Scientist: The target is ribosomal silencing factor RsfS from Chloroflexota: MDSNALARWIVDLVEEKQATDIVLLDIHDQTTIADYFVIATVDNERQAQAIESDLLEKLKVEQNIRPLGIEGSQERGSGWILLDYGDVIVHLFTEEARQYYKLEELWNKANVVVKVF

The starting binder is a nanobody, numbered sequentially rather than by an antibody scheme: EVQLVESGGGLVQPGGSLRLSCAASGFGFRFRLMSWVRQAPGKGLEWIGRIFMDIGTNYNPSLESLVTISRDNSKNTLYLQMNSLRAEDTATYYCARDSFSRLGGDIEELFDVWGQGTTVTVSS

Structure prediction before any mutation:
């Protein structure tokens, strides 16, 4: 699965799991680390962890894809979970954390490929 | 063991420049949001700025013109370049790892790993 297809698949899953304000950013011209960010808002830490678990399971079972790393998942009170799928980086934020970090402003020249409210 | 070790501090004349380094070990450095923080003698902690991955930087607006944060993920090293230093920039400088905590805590609580600091003295 190429990085665009993977990123769009992840957008669809997080939307299905009721994440909001979903943005797919094309960042390949701005960094060598990844091609895409998927950024989404979740209601709380428990929803974030549920989405994380579902991503891990479905990508493993359906696509045989495992992440290279996960940050923020095991920390109580975390408002930000990061899943590193190599060319695609997934960011799950609570609304408060998303407003605090304002991650998409750091890549304000990136192309917004998808926006789901 | 997760560690951050700052270096490069010392005595510098007003108007001078200095580059500080922070060596990181024991964690996935390239995916963590990293910050520089300073504490002048007898003062509270002052956030300088942060960097995400290799290019995403934010700065304290009062310091933005004086500092540049960069990182070399192949060396697990964070850098702080400071220019046009003044006596008021005399402080202990810390690197710190963001805890992914929500906003609302004291600056000390925003970071889960701190270095021991390196001292910069700006004096004639």
């Amino acid at each position: 699965m190429d990085s665009n297809a993977l990123a769009r698949w992840i957008v669809d899953l997080v939307e299905e799991k009721q994440a909001t304000d979903i943005v797919l950013l094309d960042i390949h011209d701005q960094t060598t680390i990844a091609d895409y960010f998927v950024i989404a808002t979740v209601d709380n830490e428990r929803q974030a962890q549920a989405i994380e678990s579902d991503l891990l399971e479905k990508l493993k079972v359906e696509q045989n894809i495992r992440p290279l790393g996960i940050e923020g998942s095991q920390e109580r009170g975390s408002g930000w979970i990061l899943l590193d799928y190599g060319d695609v980086i997934v960011h799950l934020f609570t609304e408060e954390a998303r407003q605090y970090y304002k991650l998409e402003e750091l890549w304000n020249k990136a192309n917004v490929v998808v926006k789901v409210f | 063991e997760v560690q951050l070790v700052e270096s490069g501090g010392g005595l510098v004349q007003p108007g001078g420049s200095l580059r500080l380094s922070c060596a990181a070990s024991g964690f996935g450095f390239r995916f963590r949001l990293m910050s520089w923080v300073r504490q002048a003698p007898g003062k509270g902690l002052e956030w300088i700025g942060r960097i995400f991955m290799d290019i995403g930087t934010n700065y304290n607006p009062s310091l933005e013109s004086l500092v540049t944060i960069s990182r070399d993920n192949s060396k697990n090293t964070l850098y702080l370049q400071m220019n046009s230093l003044r006596a008021e920039d005399t402080a202990t400088y810390y690197c710190a790892r963001d805890s992914f905590s929500r906003l609302g805590g004291d600056i000390e609580e925003l970071f889960d790993v701190w270095g021991q600091g390196t001292t910069v003295t700006v004096s004639s």

Where does it sit?

Colleague: Across target strands carrying F37, W80 and L82, flanked by a loop with I33, helical Y100 and Y101, and acidic E71, E75 and D84. All three binding loops, CDR1 to CDR3, make contact. Every structure and binding outcome here is computed rather than measured.

Scientist: What do R102->P and L103->P, together in CDR3, do to target engagement?

Colleague: Stronger engagement is predicted. Binder P102 keeps the arginine's contact with target E96 and adds A97 and Y100, while binder P103 stays against target Y100. Binder G28 and F100 gain backbone hydrogen bonds. The prolines may steady the loop against the helix, though neither can be credited alone. This variant becomes the baseline.

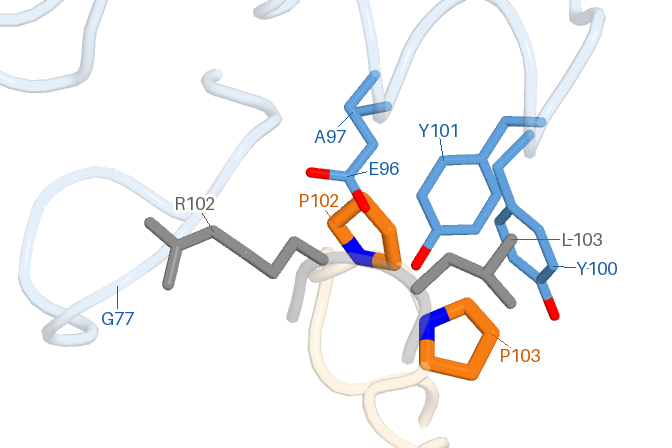
R102->P and L103->P near target E96, A97 and Y100, with old side chains gray, new ones orange and target residues blue. The close-ups each come from a single predicted structure, whose polar contacts are dashed; the discussion ignores those that don't recur across predictions.

Scientist: Is D112->S in CDR3 an upgrade or a downgrade for binding?

Colleague: A predicted downgrade. The aspartate lies near the like charge of target E75, while serine makes no lasting contact. Binder F100 also loses its backbone hydrogen bond to target Y101. Removing a repulsion ought to help, so the contacts don't fully explain this.

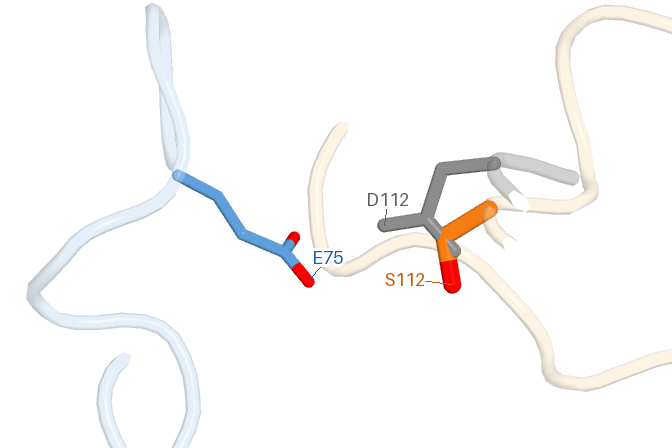
D112->S beside target E75.

Scientist: Do R32->Y in CDR1 and D54->V in CDR2 make a weaker or stronger partner?

Colleague: Far weaker, by prediction. In the baseline, binder R32 forms salt bridges with target E71 and E75, and binder D54 rests against target I33. The variant cannot be placed reliably. Losing the charge pairing is a plausible cause, but either replacement could be responsible.

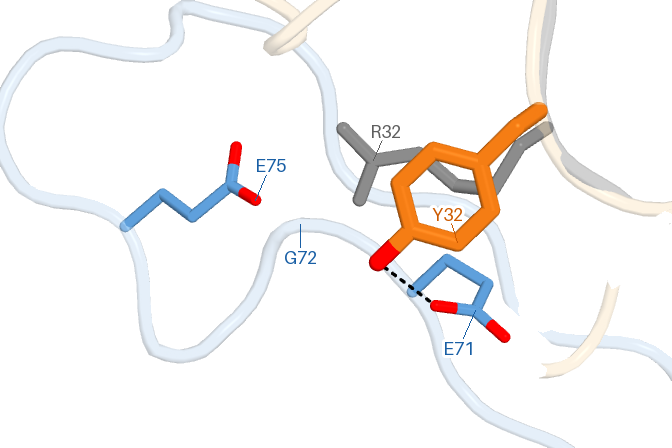
R32->Y with target E71, G72 and E75.

Scientist: What follows for engagement from F31->Y in CDR1 with D98->F in CDR3?

Colleague: It is expected to weaken. Binder Y31 keeps the phenylalanine's contacts, reaches target G69 and hydrogen-bonds to target D84. But binder F98 only grazes target Y101, which the aspartate hydrogen-bonds to, and binder R32 loses its salt bridge to target E71. Those losses may outweigh the gains.

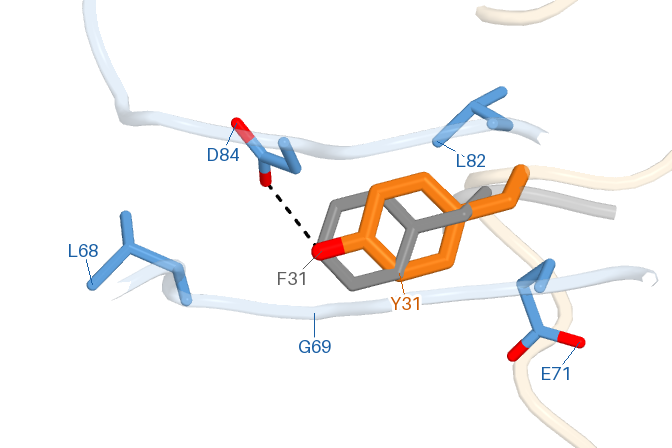
F31->Y among target G69, E71, L82 and D84.

Scientist: Is F100->I in CDR3 a step up or down?

Colleague: A large step down in predicted binding. The phenylalanine lies against target E71, G72 and W80, while its backbone hydrogen-bonds to target G79, W80 and Y101. With isoleucine, no dependable binding arrangement emerges. A branched aliphatic side chain may be a poor substitute for a flat ring here.

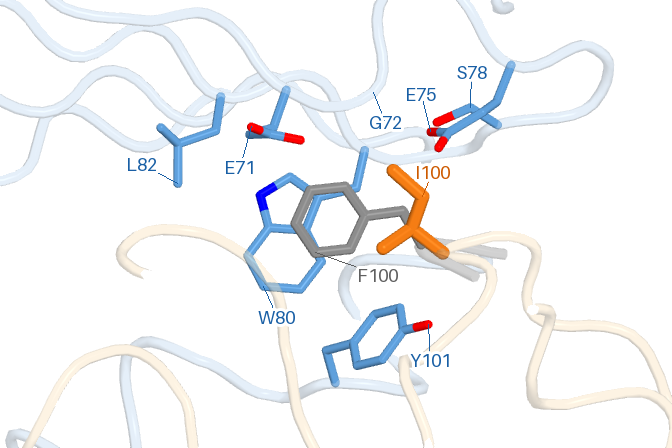
F100->I with target E71, G72, W80 and Y101.

Scientist: And is the F100->V variant a weaker or stronger partner than the baseline?

Colleague: Weaker, as modelled. Valine still touches target W80 and keeps the backbone bond to G79, but trades target E71 and G72 for E75 and S78. Binder D98 and S101 lose their hydrogen bonds to target Y101. Both replacements suggest that the ring matters, though why isoleucine fares worse is unclear.

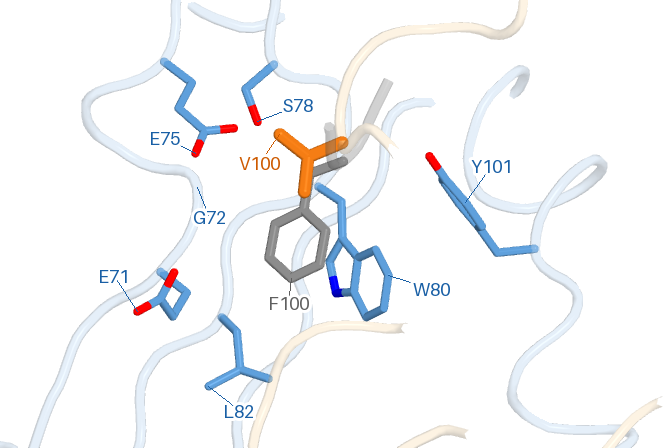
F100->V with target E71, E75, S78 and W80.

Scientist: How does engagement respond to I55->P in CDR2 plus D112->E in CDR3?

Colleague: It is predicted to fall. Binder I55 nestles against target Q30 and W107, whereas proline merely brushes W107. Binder E112 has no steady contact, and binder M53 loses touch with target I33. Proline may disturb CDR2 packing, but its effect isn't isolated.

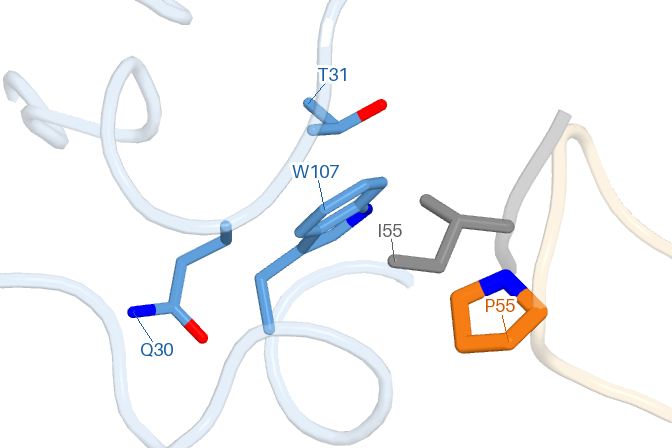
I55->P near target Q30, T31 and W107.

Scientist: Is pairing S101->N with D112->E, both in CDR3, an upgrade or a downgrade?

Colleague: A computed downgrade. Binder S101 hydrogen-bonds to the backbone of target G77 and, through its own backbone, to target Y101. Asparagine bonds to the backbone of target S78 instead, and binder E112 remains near the like charge of target E75. The smaller serine may fit better, although the glutamate could also contribute.

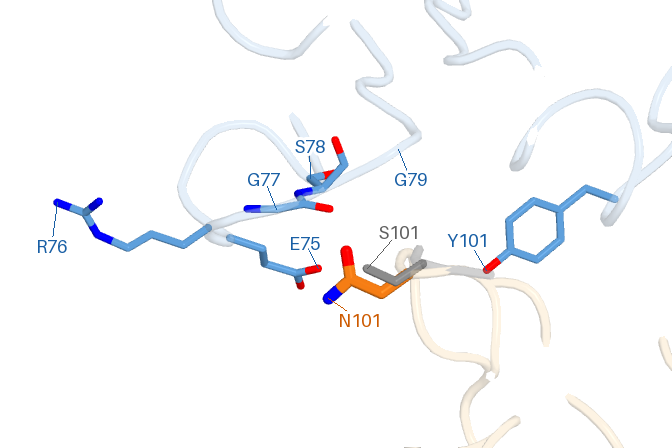
S101->N near target G77, S78 and Y101.

Scientist: Does R30->I in CDR1 give a weaker or stronger partner?

Colleague: Stronger, the prediction says. The arginine's salt bridge to target D84 gives way to packing against target I33, and binder G28 and F100 each lose a backbone hydrogen bond. Covering a hydrophobic side chain may be worth more here than a charge pair that competes with water. The baseline now carries I30 along with both prolines.

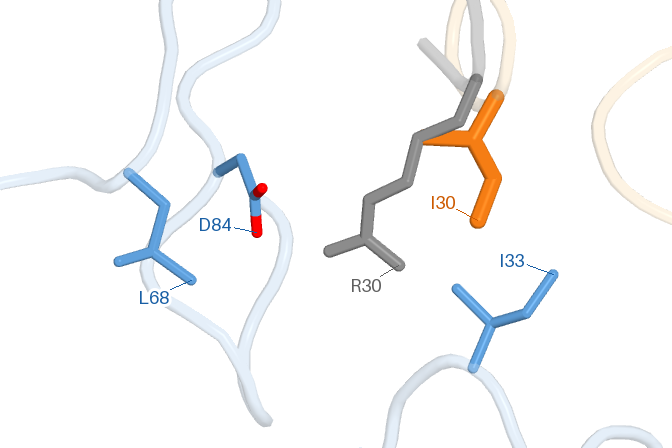
R30->I with target I33, L68 and D84.

Scientist: What consequence does F111->L in CDR3 have for engagement?

Colleague: Much weaker engagement is expected. Neither side chain steadily touches the target, yet hydrogen bonds disappear from binder R50, F100 and S101 to target Y101, W80 and G77, respectively. The phenylalanine may support the loop from within the nanobody.

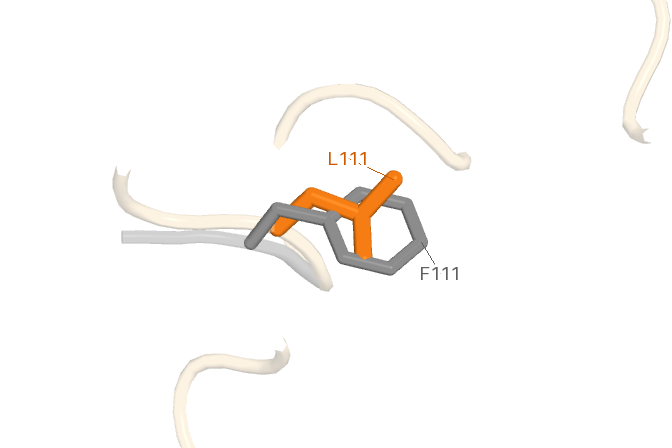
F111->L, with no target residue close enough to draw.

Scientist: Upgrade or downgrade for I55->N in CDR2 with D98->V in CDR3?

Colleague: A large predicted downgrade. Asparagine gives up the isoleucine's packing against target Q30 and W107. Valine cannot supply the aspartate's hydrogen bond to target Y101 and scarcely reaches it. A nonpolar contact and a polar one vanish together, so their costs can't be separated.

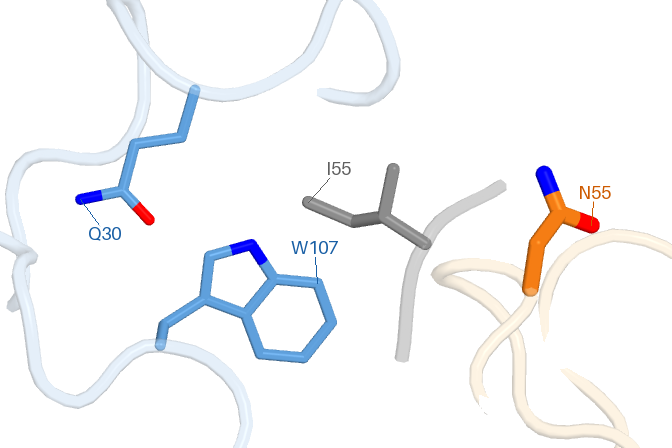
I55->N beside target Q30 and W107.

Scientist: Is the nanobody with L33->H in CDR1 a weaker or stronger partner?

Colleague: Far weaker, as computed. The leucine sits against target W80 and Y101, and the histidine variant has no trustworthy placement. That aromatic patch probably suits a nonpolar side chain better than a ring whose nitrogens need hydrogen-bond partners.

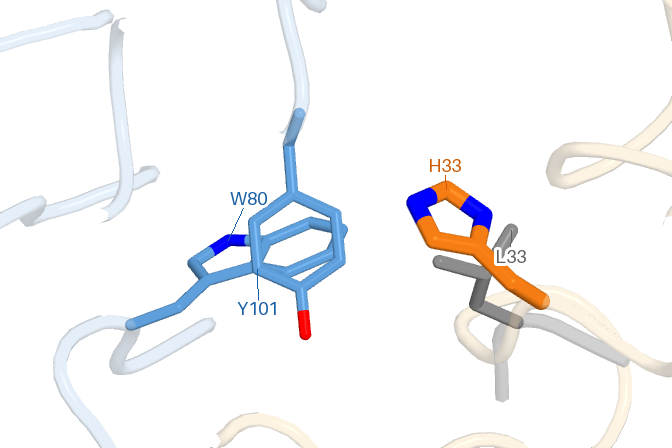
L33->H with target W80 and Y101.

Scientist: What happens to engagement with S99->L and G104->I in CDR3?

Colleague: It weakens in the prediction. Binder position 99 only skims target E75 either way, and position 104 makes no steady contact. Binder R50 shifts its hydrogen bond from target Y101 to Y100. The added bulk buys no packing and might strain the loop, but the contacts leave the cause open.

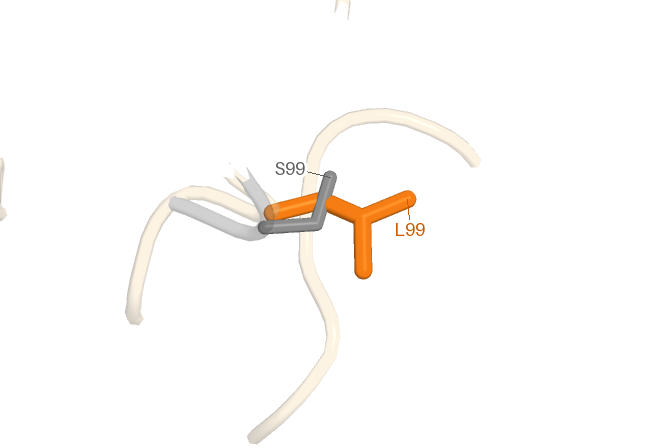
S99->L, with no target residue near enough to show.

Scientist: Is combining S101->N and F111->L a step up or down?

Colleague: A step down in modelled binding. The serine's hydrogen bonds to target G77 and Y101 become glancing contacts, binder L111 stays off the target, and binder R50 loses its bond to target Y101. The drop is smaller than with F111->L alone, which the contacts don't explain.

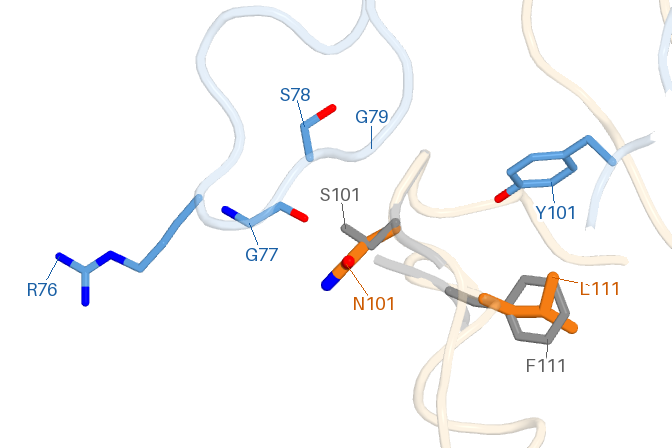
S101->N and F111->L, with target R76, G77, G79 and Y101.

Scientist: Does D54->L in CDR2 make a weaker or stronger partner?

Colleague: Much weaker, by prediction. The aspartate hydrogen-bonds to target T31 and touches I33. Leucine contacts target T31, I33 and W107 but cannot make that bond, and binder F52 comes away from target W80 and L82. The aspartate may hold CDR2 in position over the strands.

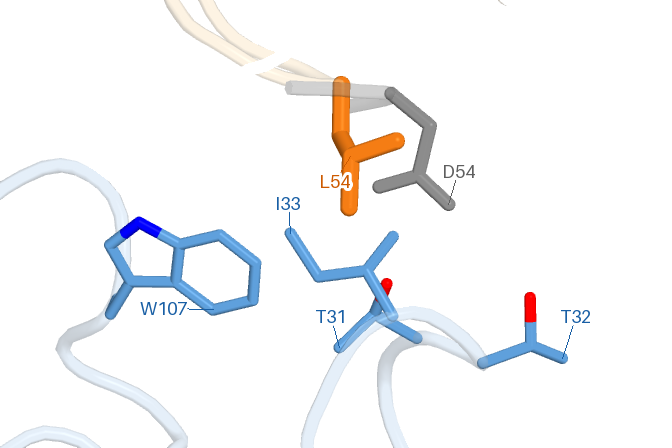
D54->L among target T31, T32, I33 and W107.

Scientist: Which design comes out best overall?

Colleague: The one with R30->I, R102->P and L103->P: EVQLVESGGGLVQPGGSLRLSCAASGFGFIFRLMSWVRQAPGKGLEWIGRIFMDIGTNYNPSLESLVTISRDNSKNTLYLQMNSLRAEDTATYYCARDSFSPPGGDIEELFDVWGQGTTVTVSS

Its predicted binding is far better than the starting design's, with moderate confidence in the interface.

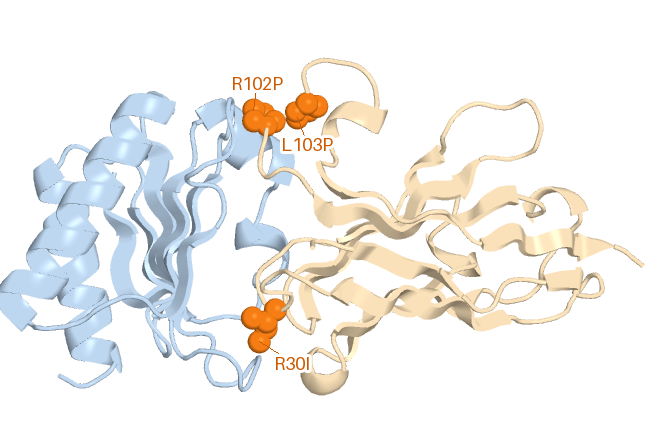
The final complex, with target pale blue, binder pale orange and side chains that differ from the start as orange spheres.

Scientist: So what does this target want from a binder?

Colleague: The predictions favor nonpolar packing edged by specific polar contacts. Target W80 takes an aromatic ring at binder position 100 and a leucine at 33. Binder F52 and M53 also cover hydrophobic surface, though no variant tests them. Isoleucine suits binder position 30, against target I33, and probably 55, against target W107. The proline pair at binder 102 and 103 suits the target helix.

For polar contacts, they favor aspartate at binder 54, bonded to target T31. Paired replacements suggest, less firmly, keeping binder R32 for target E71 and E75, binder D98 for target Y101, and a small serine at binder 101.

They disfavor isoleucine or valine at binder 100, histidine at 33, and trading hydrogen-bonding aspartates for hydrophobic bulk. They also favor retaining binder F111 and D112, even though neither makes an attractive contact with the target.